The surface this nanobody covers on its target, a cupin from Bacillota, is mostly loops: a leucine- and tyrosine-bearing stretch near the N-terminus, a central run of histidines and acidic residues, and the C-terminal tail. All the structures here are predicted, and every verdict on binding comes from computation rather than measurement.

Target sequence: MSLSNIDETKIVTLPDGLYKNVQGQVLISPANGSDENVLRLFHIAQGGFSANHEHDFPHYIYVLEGEGTIELNHEKFPIRAGSYAFVPNNAQHQLVNTATTGQTLKFLCMVPVEGHKGFPE

Starting nanobody: QVQLQESGGGLVQAGGSLRLSCAASGSLSSIQAAGWYRQAPGKEREFVAAIIRDGRTNYADSVKGRFTISRDNAKNTVYLQMNSLKPEDTAVYYCAVNGRNEPYLFYWGQGTQVTVSS

Computed backbone of the complex, before any changes:
């Protein structure tokens, strides 16, 4: 059963260093019976960023709130509420909150279950 | 699986330098990022420096300009050059790495003590 609200969903902090000012919430996962994909909600606070990396699984991204950039294969593109992106396997990427107003960059991120291995609890 | 062993810690006077080494068992070519973290008594473990596969680095503000992270792929080793050491740098220093396809799984070393006397 997989009907709930983010108000009742655990917030975890991503490790400082490779990430900065990043929190996540796991919305749909194998715990809900989803055995192929995991849906996460990420919050990047002002001055924050996701890891700058690449890997053999994709990301499916939809921006809900805020503004920033996404770096894809070493080229930066602006993102804002309503932006969406597909990050294919092995594409270098990083999301950065570029707001100066204190606004959080909030986005949905879906990955296959293998891309969620070891996510903080 | 990667196993890590830190070395190079010790006692040094303020203003001095130390170079930490982190030897990895396993191929560093499969490692996405390597980093150094430290933990002082009674404090949480904190980020010090990281180096990612493409060579870019990131540093905690408290060490920027004084510490340099590097890697030597031929030796499967990650280094932390620590210059202009301060008593506040006293901590156990841990090496950590993650795999290319395991962005959230960190493998940790056992730690090496660095003590900076005033």
């Amino acid at each position: 059963m997989s009907l709930s609200n983010i108000d009742e969903t655990k917030i975890v902090t991503l490790p400082d260093g490779l990430y900065k000012n990043v929190q996540g919430q796991v919305l749909i996962s194998p715990a809900n019976g989803s055995d192929e994909n995991v849906l996460r909600l990420f919050h990047i606070a002002q001055g924050g960023f996701s890891a700058n990396h690449e890997h053999d699984f994709p990301h499916y991204i939809y921006v809900l709130e805020g503004e920033g950039t996404i770096e894809l294969n070493h080229e930066k593109f602006p993102i804002r509420a309503g932006s969406y992106a597909f990050v294919p396997n092995n594409a270098q990427h990083q999301l950065v909150n570029t707001a100066t107003t204190g606004q959080t960059l909030k986005f949905l991120c879906m990955v296959p279950v293998e891309g969620h291995k070891g996510f903080p609890e | 699986q990667v196993q890590l062993q830190e070395s190079g810690g010790g006692l040094v006077q303020a203003g001095g330098s130390l170079r930490l080494s982190c030897a990895a068992s396993g191929s560093l070519s499969s490692i996405q990022a390597a980093g150094w973290y430290r933990q002082a008594p009674g404090k949480e473990r904190e980020f010090v420096a990281a180096i990612i596969r493409d060579g870019r680095t990131n540093y905690a503000d408290s060490v920027k300009g004084r510490f340099t992270i590097s890697r030597d792929n031929a030796k499967n080793t990650v280094y932390l050059q620590m210059n202009s050491l301060k008593p506040e740098d006293t901590a156990v220093y841990y090496c950590a790495v993650n795999g290319r396809n395991e962005p959230y799984l960190f493998y940790w070393g056992q730690g090496t003590q660095v003590t900076v006397s005033s």

Numbering runs sequentially along each chain, without an antibody scheme. Each design is built on, and compared with, the best one so far, which I call the template.

The first design changes D to S at position 54, in CDR2, where the aspartate rests against target H74. The prediction for this substitution is strongly affinity-reducing. Serine finds no lasting contact, and although binder R56 gains a hydrogen bond to target Q94, binder Q32 and N58 lose theirs to the target backbone. The aspartate may help seat the binder well beyond its own contact.

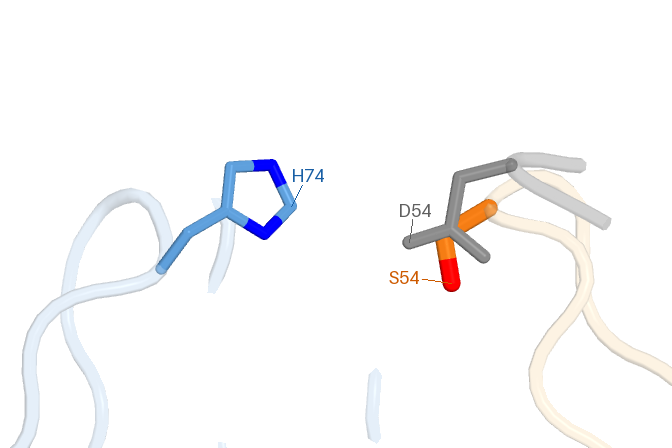
D to S at position 54 beside target H74, with the old side chain gray, the new one orange and target residues blue. Only one of the repeated predictions is pictured each time, with dashes for its possible hydrogen bonds; the description keeps to bonds found in a majority of the models.

Next is G to L at position 99, a CDR3 glycine with no consistent target contact. With leucine present, the binder's hold is predicted to tighten, and this becomes the template. Leucine makes no consistent contact either, but binder N98 now meets target L18, while binder L105 leaves target K117. The benefit may be indirect, since replacing glycine restricts a loop's flexibility.

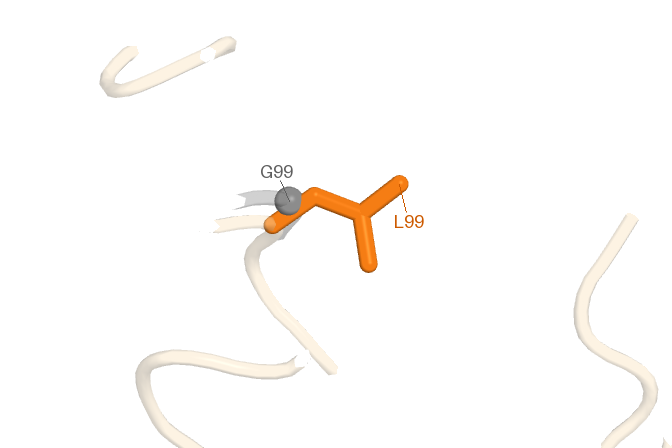
G to L at position 99, with no target residue near enough to draw.

The next design combines R to I at position 56, P to A at position 103 and L to Y at position 105. The arginine forms a salt bridge with target E71 and hydrogen bonds with target N52 and H74; the proline lies against target F57, the leucine against target G118. The modelled binder engages far less tightly than the template. Isoleucine only grazes target N52, tyrosine only brushes target L18, and the alanine backbone hydrogen-bonds to target Y19. Losing the salt bridge and the CDR3 packing could both contribute.

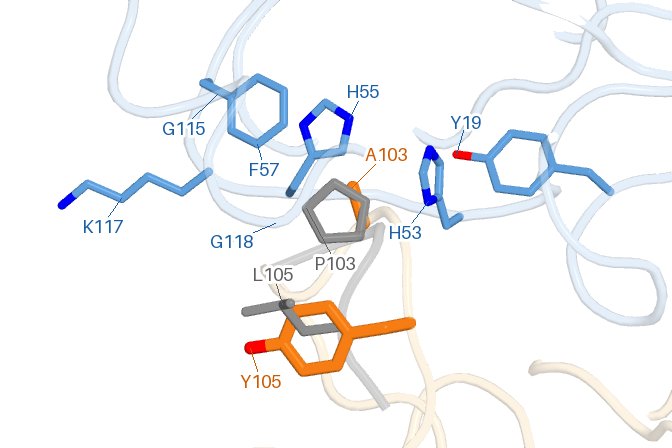
P to A at position 103 and L to Y at position 105, with target residues including Y19, F57 and G118.

Now take R to Y at position 56, R to N at position 100 and Y to H at position 104. Binder R56 pairs with target E71, and binder R100 with target E54 and D56. Binder Y104 nestles among target L14, Y19 and the tail, hydrogen-bonding to target R40. When these go in, predicted binding declines sharply. No reliable pose emerges, so new contacts cannot be read, though removing positive charges from an acidic surface is a plausible cost.

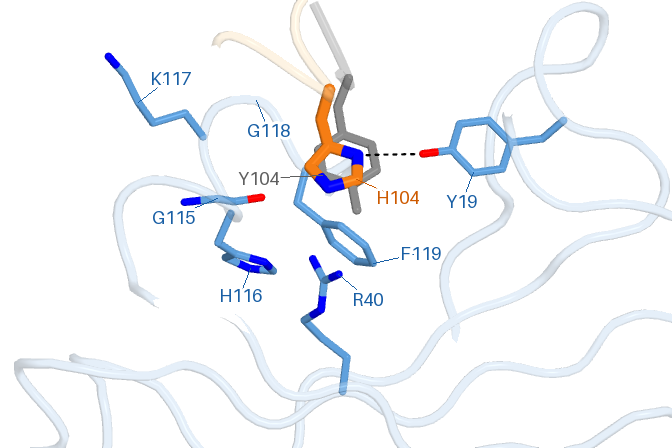
Y to H at position 104, with target Y19, R40 and G115 through F119.

In CDR1, A to L at position 33 enlarges a residue that touches target L18. Once it is made, the computed interaction is about as strong as before, and the template stays. Leucine reaches target G17 as well as L18, but binder D54 and R56 lose touch with target H74, so gain and loss may cancel.

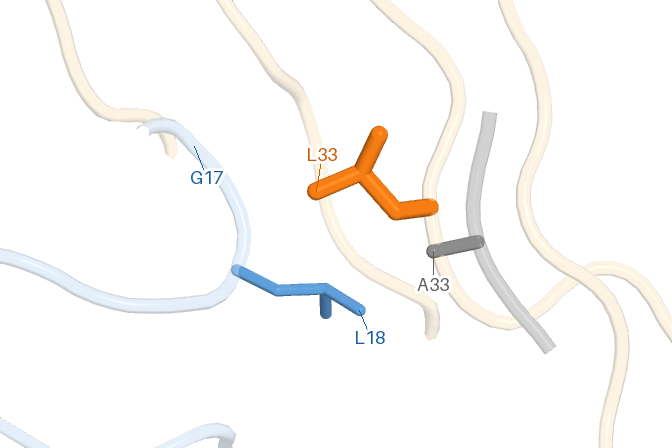
A to L at position 33, with target G17 and L18.

Another design makes Q to I at position 32, N to K at position 58 and N to S at position 101. The original residues hydrogen-bond to the backbone of target E54, G17 and D56, respectively. This set is predicted to be heavily affinity-reducing. The binder cannot be placed with confidence. Backbone hydrogen bonds demand precise reach and direction, which the replacements may lack, but none can be blamed individually.

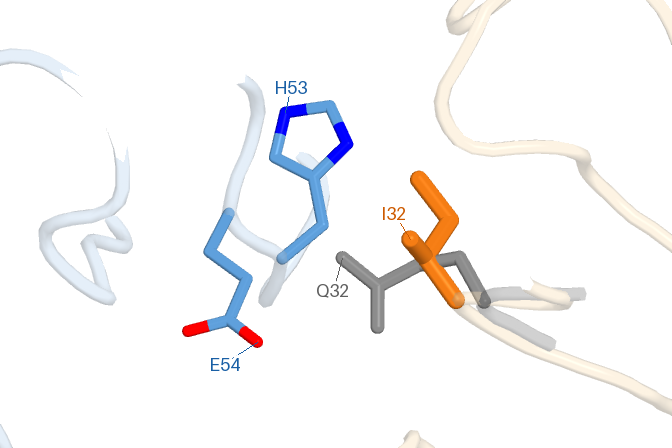
Q to I at position 32, with target H53 and E54.

Then come D to E at position 54, R to E at position 100 and Y to M at position 104, replacing the residues that meet target H74, the acidic central loop and the tail. With these present, the binder's grip is expected to loosen greatly. Again there is no trustworthy pose. Glutamate at position 100 would face target E54 and D56, so repulsion is a reasonable suspect.

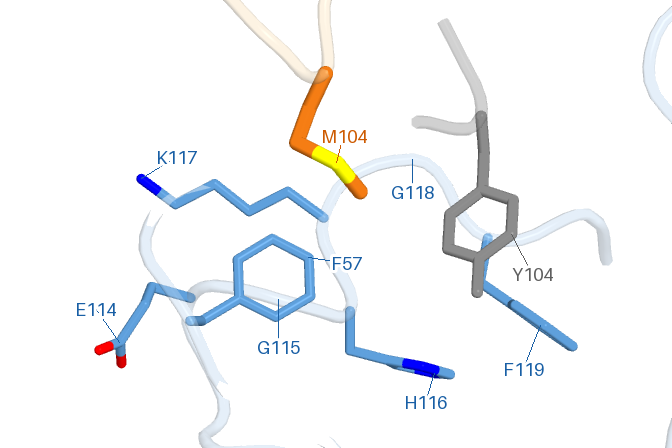
Y to M at position 104, overlaid on the template's pose, with target F57 and E114 through F119.

Consider N to W at position 58, R to A at position 100 and F to A at position 106. The asparagine bonds to the target G17 backbone, the arginine grips the acidic loop, and the phenylalanine covers target P15 and L18. This binder is predicted to engage much less tightly than the template. Tryptophan keeps the backbone bond and adds packing against target G17, L18 and F49, but the alanines make almost no contact. Like charges also approach: binder D54 to target E71, and binder R56 to target K76. These costs probably outweigh anything tryptophan offers.

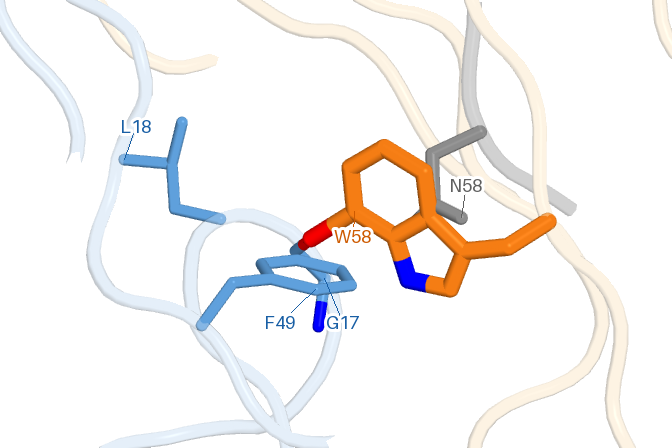
N to W at position 58, with target G17, L18 and F49.

The following design has R to E at position 56, Y to K at position 104 and F to W at position 106. In the template these residues meet target E71, the patch between target Y19 and the tail, and target P15 and L18. On introducing them, computed binding falls steeply. With no dependable pose, I can only infer that an acid facing target E71, or a charge in a largely nonpolar patch, is unwelcome.

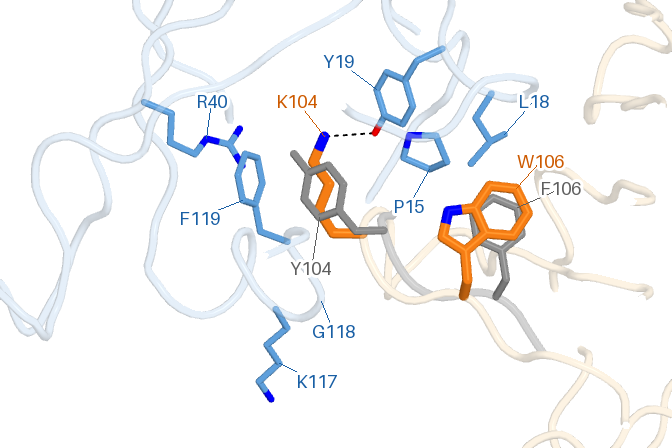
Y to K at position 104 and F to W at position 106, with target residues including P15, L18, Y19 and R40.

What about R to K at position 56 alone? The arginine contacts target N52, E71 and H74. After the swap, the modelled interaction is essentially preserved, and the template is kept. Lysine retains the salt bridge to target E71 without arginine's hydrogen bonds, while binder D54 gains a bond to target N52. This suggests that charge is the main requirement here.

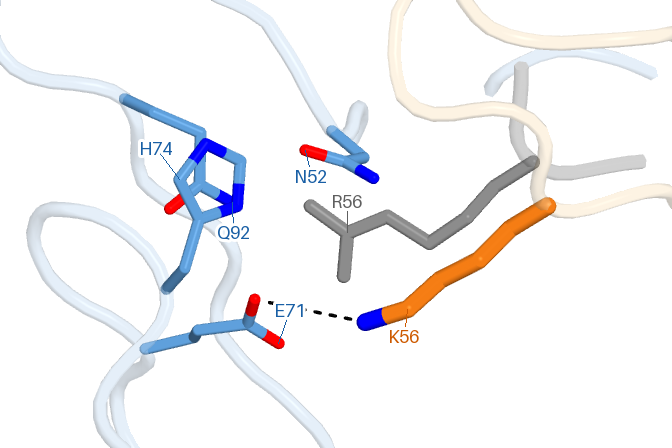
R to K at position 56, with target N52, E71, H74 and Q92.

Next come A to S at position 33, I to T at position 52 and Y to L at position 104. The alanine touches target L18, the isoleucine target N52, and the tyrosine target Y19, R40 and the tail. The prediction is roughly affinity-neutral, so the template stands. Serine keeps its contact and threonine adds a hydrogen bond to target N52. Leucine loses the bond to target R40 but lies against target P15, Y19, G118 and F119. Hydrophobic bulk may suffice at position 104, though new CDR2 hydrogen bonds could be masking a cost.

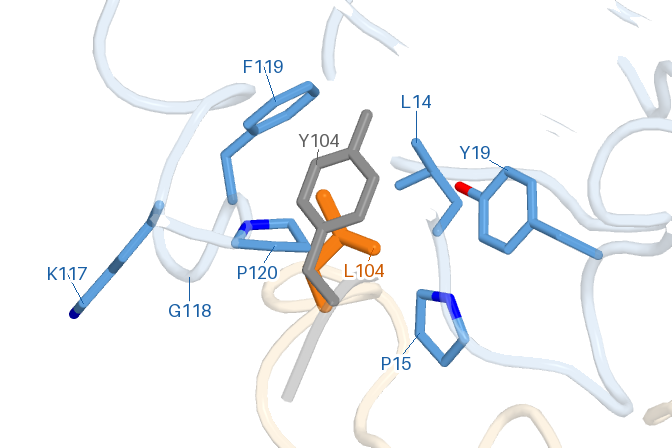
Y to L at position 104, with target L14, P15, Y19 and K117 through P120.

Another design brings L to I at position 28, I to V at position 52 and R to K at position 100. The leucine has no regular partner, the isoleucine meets target N52, and the arginine contacts target E54, H55, D56 and N90. With these in place, the hold is predicted to tighten, and all three enter the template. Valine and lysine keep their predecessors' partners, lysine also packs against target E54, and binder D54 gains a hydrogen bond to target N52. Position 28 still has no partner. Such small shifts do not clearly explain the gain.

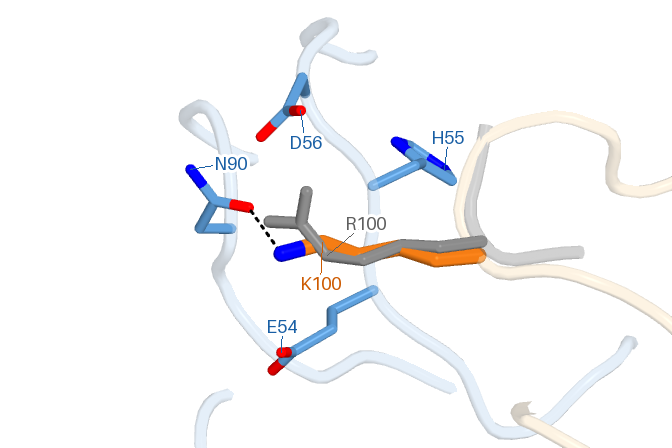
R to K at position 100, with target E54, H55, D56 and N90.

Within CDR3, N to T at position 98, N to H at position 101 and L to G at position 105 alter the residues touching target L18, D56 and G118, respectively. The resulting binder is modelled as engaging less tightly than the template. Threonine still meets target L18, but histidine rests on target D56 without hydrogen bonding, and glycine loses contact. Binder K100 also loses its salt bridge to target D56, and binder Y104 leaves target Y19, suggesting a less well seated loop.

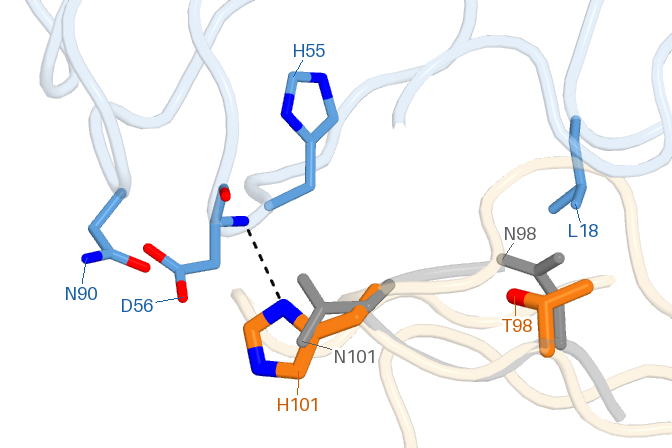
N to H at position 101 and N to T at position 98, with target L18, H55, D56 and N90.

K to R at position 100 restores arginine where lysine pairs with target E54 and D56. When it is introduced, predicted binding holds about steady, and the template keeps lysine. Arginine makes the same salt bridges and also reaches target H55 and N90. Either cation seems to serve, so the earlier gain more likely involves position 28 or 52.

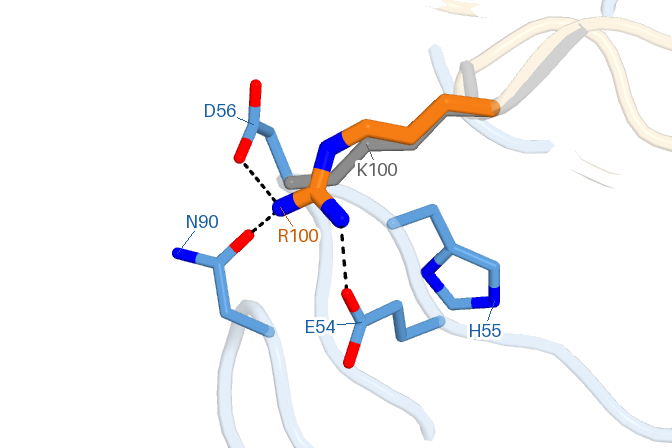
K to R at position 100, with target E54, H55, D56 and N90.

Now take A to M at position 34, N to F at position 98 and L to I at position 105. The alanine has no stable target contact, the asparagine touches target L18, and the leucine target G118. Once these are made, the computed interaction is strengthened, and this becomes the template. Phenylalanine sits on target L18, which binder F106 relinquishes, isoleucine reaches target K117 as well as G118, and methionine gains no partner. Better nonpolar packing is a plausible reason, but the contributions cannot be separated.

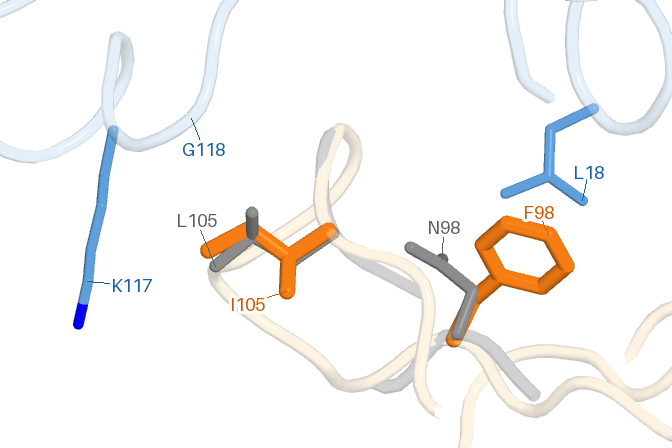
L to I at position 105 and N to F at position 98, with target L18, K117 and G118.

A further design makes I to L at position 28, K to Y at position 100 and N to S at position 101. The isoleucine lacks a partner, the lysine contacts target H55, D56 and N90, and the asparagine hydrogen-bonds to target D56. The combination is predicted to be severely affinity-reducing, leaving the template unchanged. No convincing pose results; a weakened grip around target D56 is my best guess.

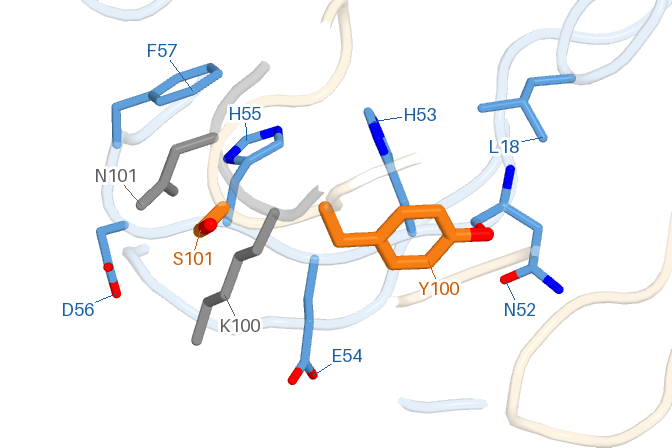
K to Y at position 100 and N to S at position 101, overlaid on the template's pose, with target L18 and N52 through F57.

The best design overall carries I28, M34, V52, F98, L99, K100 and I105. Its interface is confidently modelled, and it is predicted to bind far better than the starting nanobody.

Its sequence: QVQLQESGGGLVQAGGSLRLSCAASGSISSIQAMGWYRQAPGKEREFVAAIVRDGRTNYADSVKGRFTISRDNAKNTVYLQMNSLKPEDTAVYYCAVFLKNEPYIFYWGQGTQVTVSS

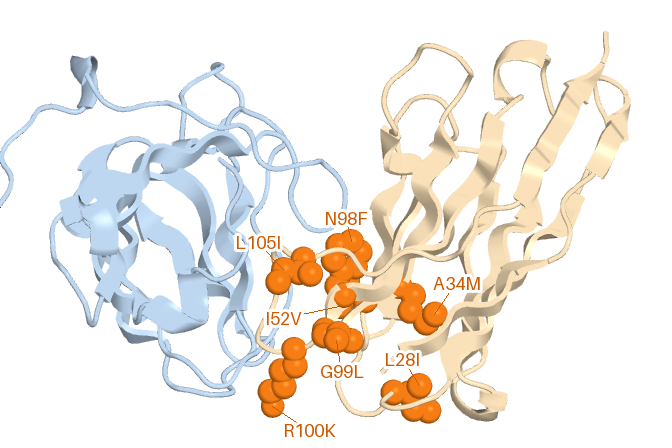
The whole final complex, target pale blue and binder pale orange, with side chains that differ from the start as orange spheres.

For this target, the predictions favor positive charge at binder positions 56 and 100, facing target E71 and the acidic loop around target D56, with arginine or lysine serving at either. They favor keeping binder D54 beside target H74, along with the amides Q32, N58 and N101 that bond to the target backbone, although those amides are only ever changed in combinations.

On the nonpolar side, they favor a large hydrophobic residue at binder position 104, between target Y19 and the tail: tyrosine, or leucine in one combination. Leucine is preferred over glycine at position 99, and the best design puts F98 against target L18, P103 against target F57, I105 along the tail and F106 on target P15.

The clearest thing to avoid is serine at binder position 54. Every design that removes the positive charge at position 56 or 100 is also predicted to bind far worse, and those that trim position 103, 105 or 106 to alanine or glycine lose ground, though always alongside other substitutions.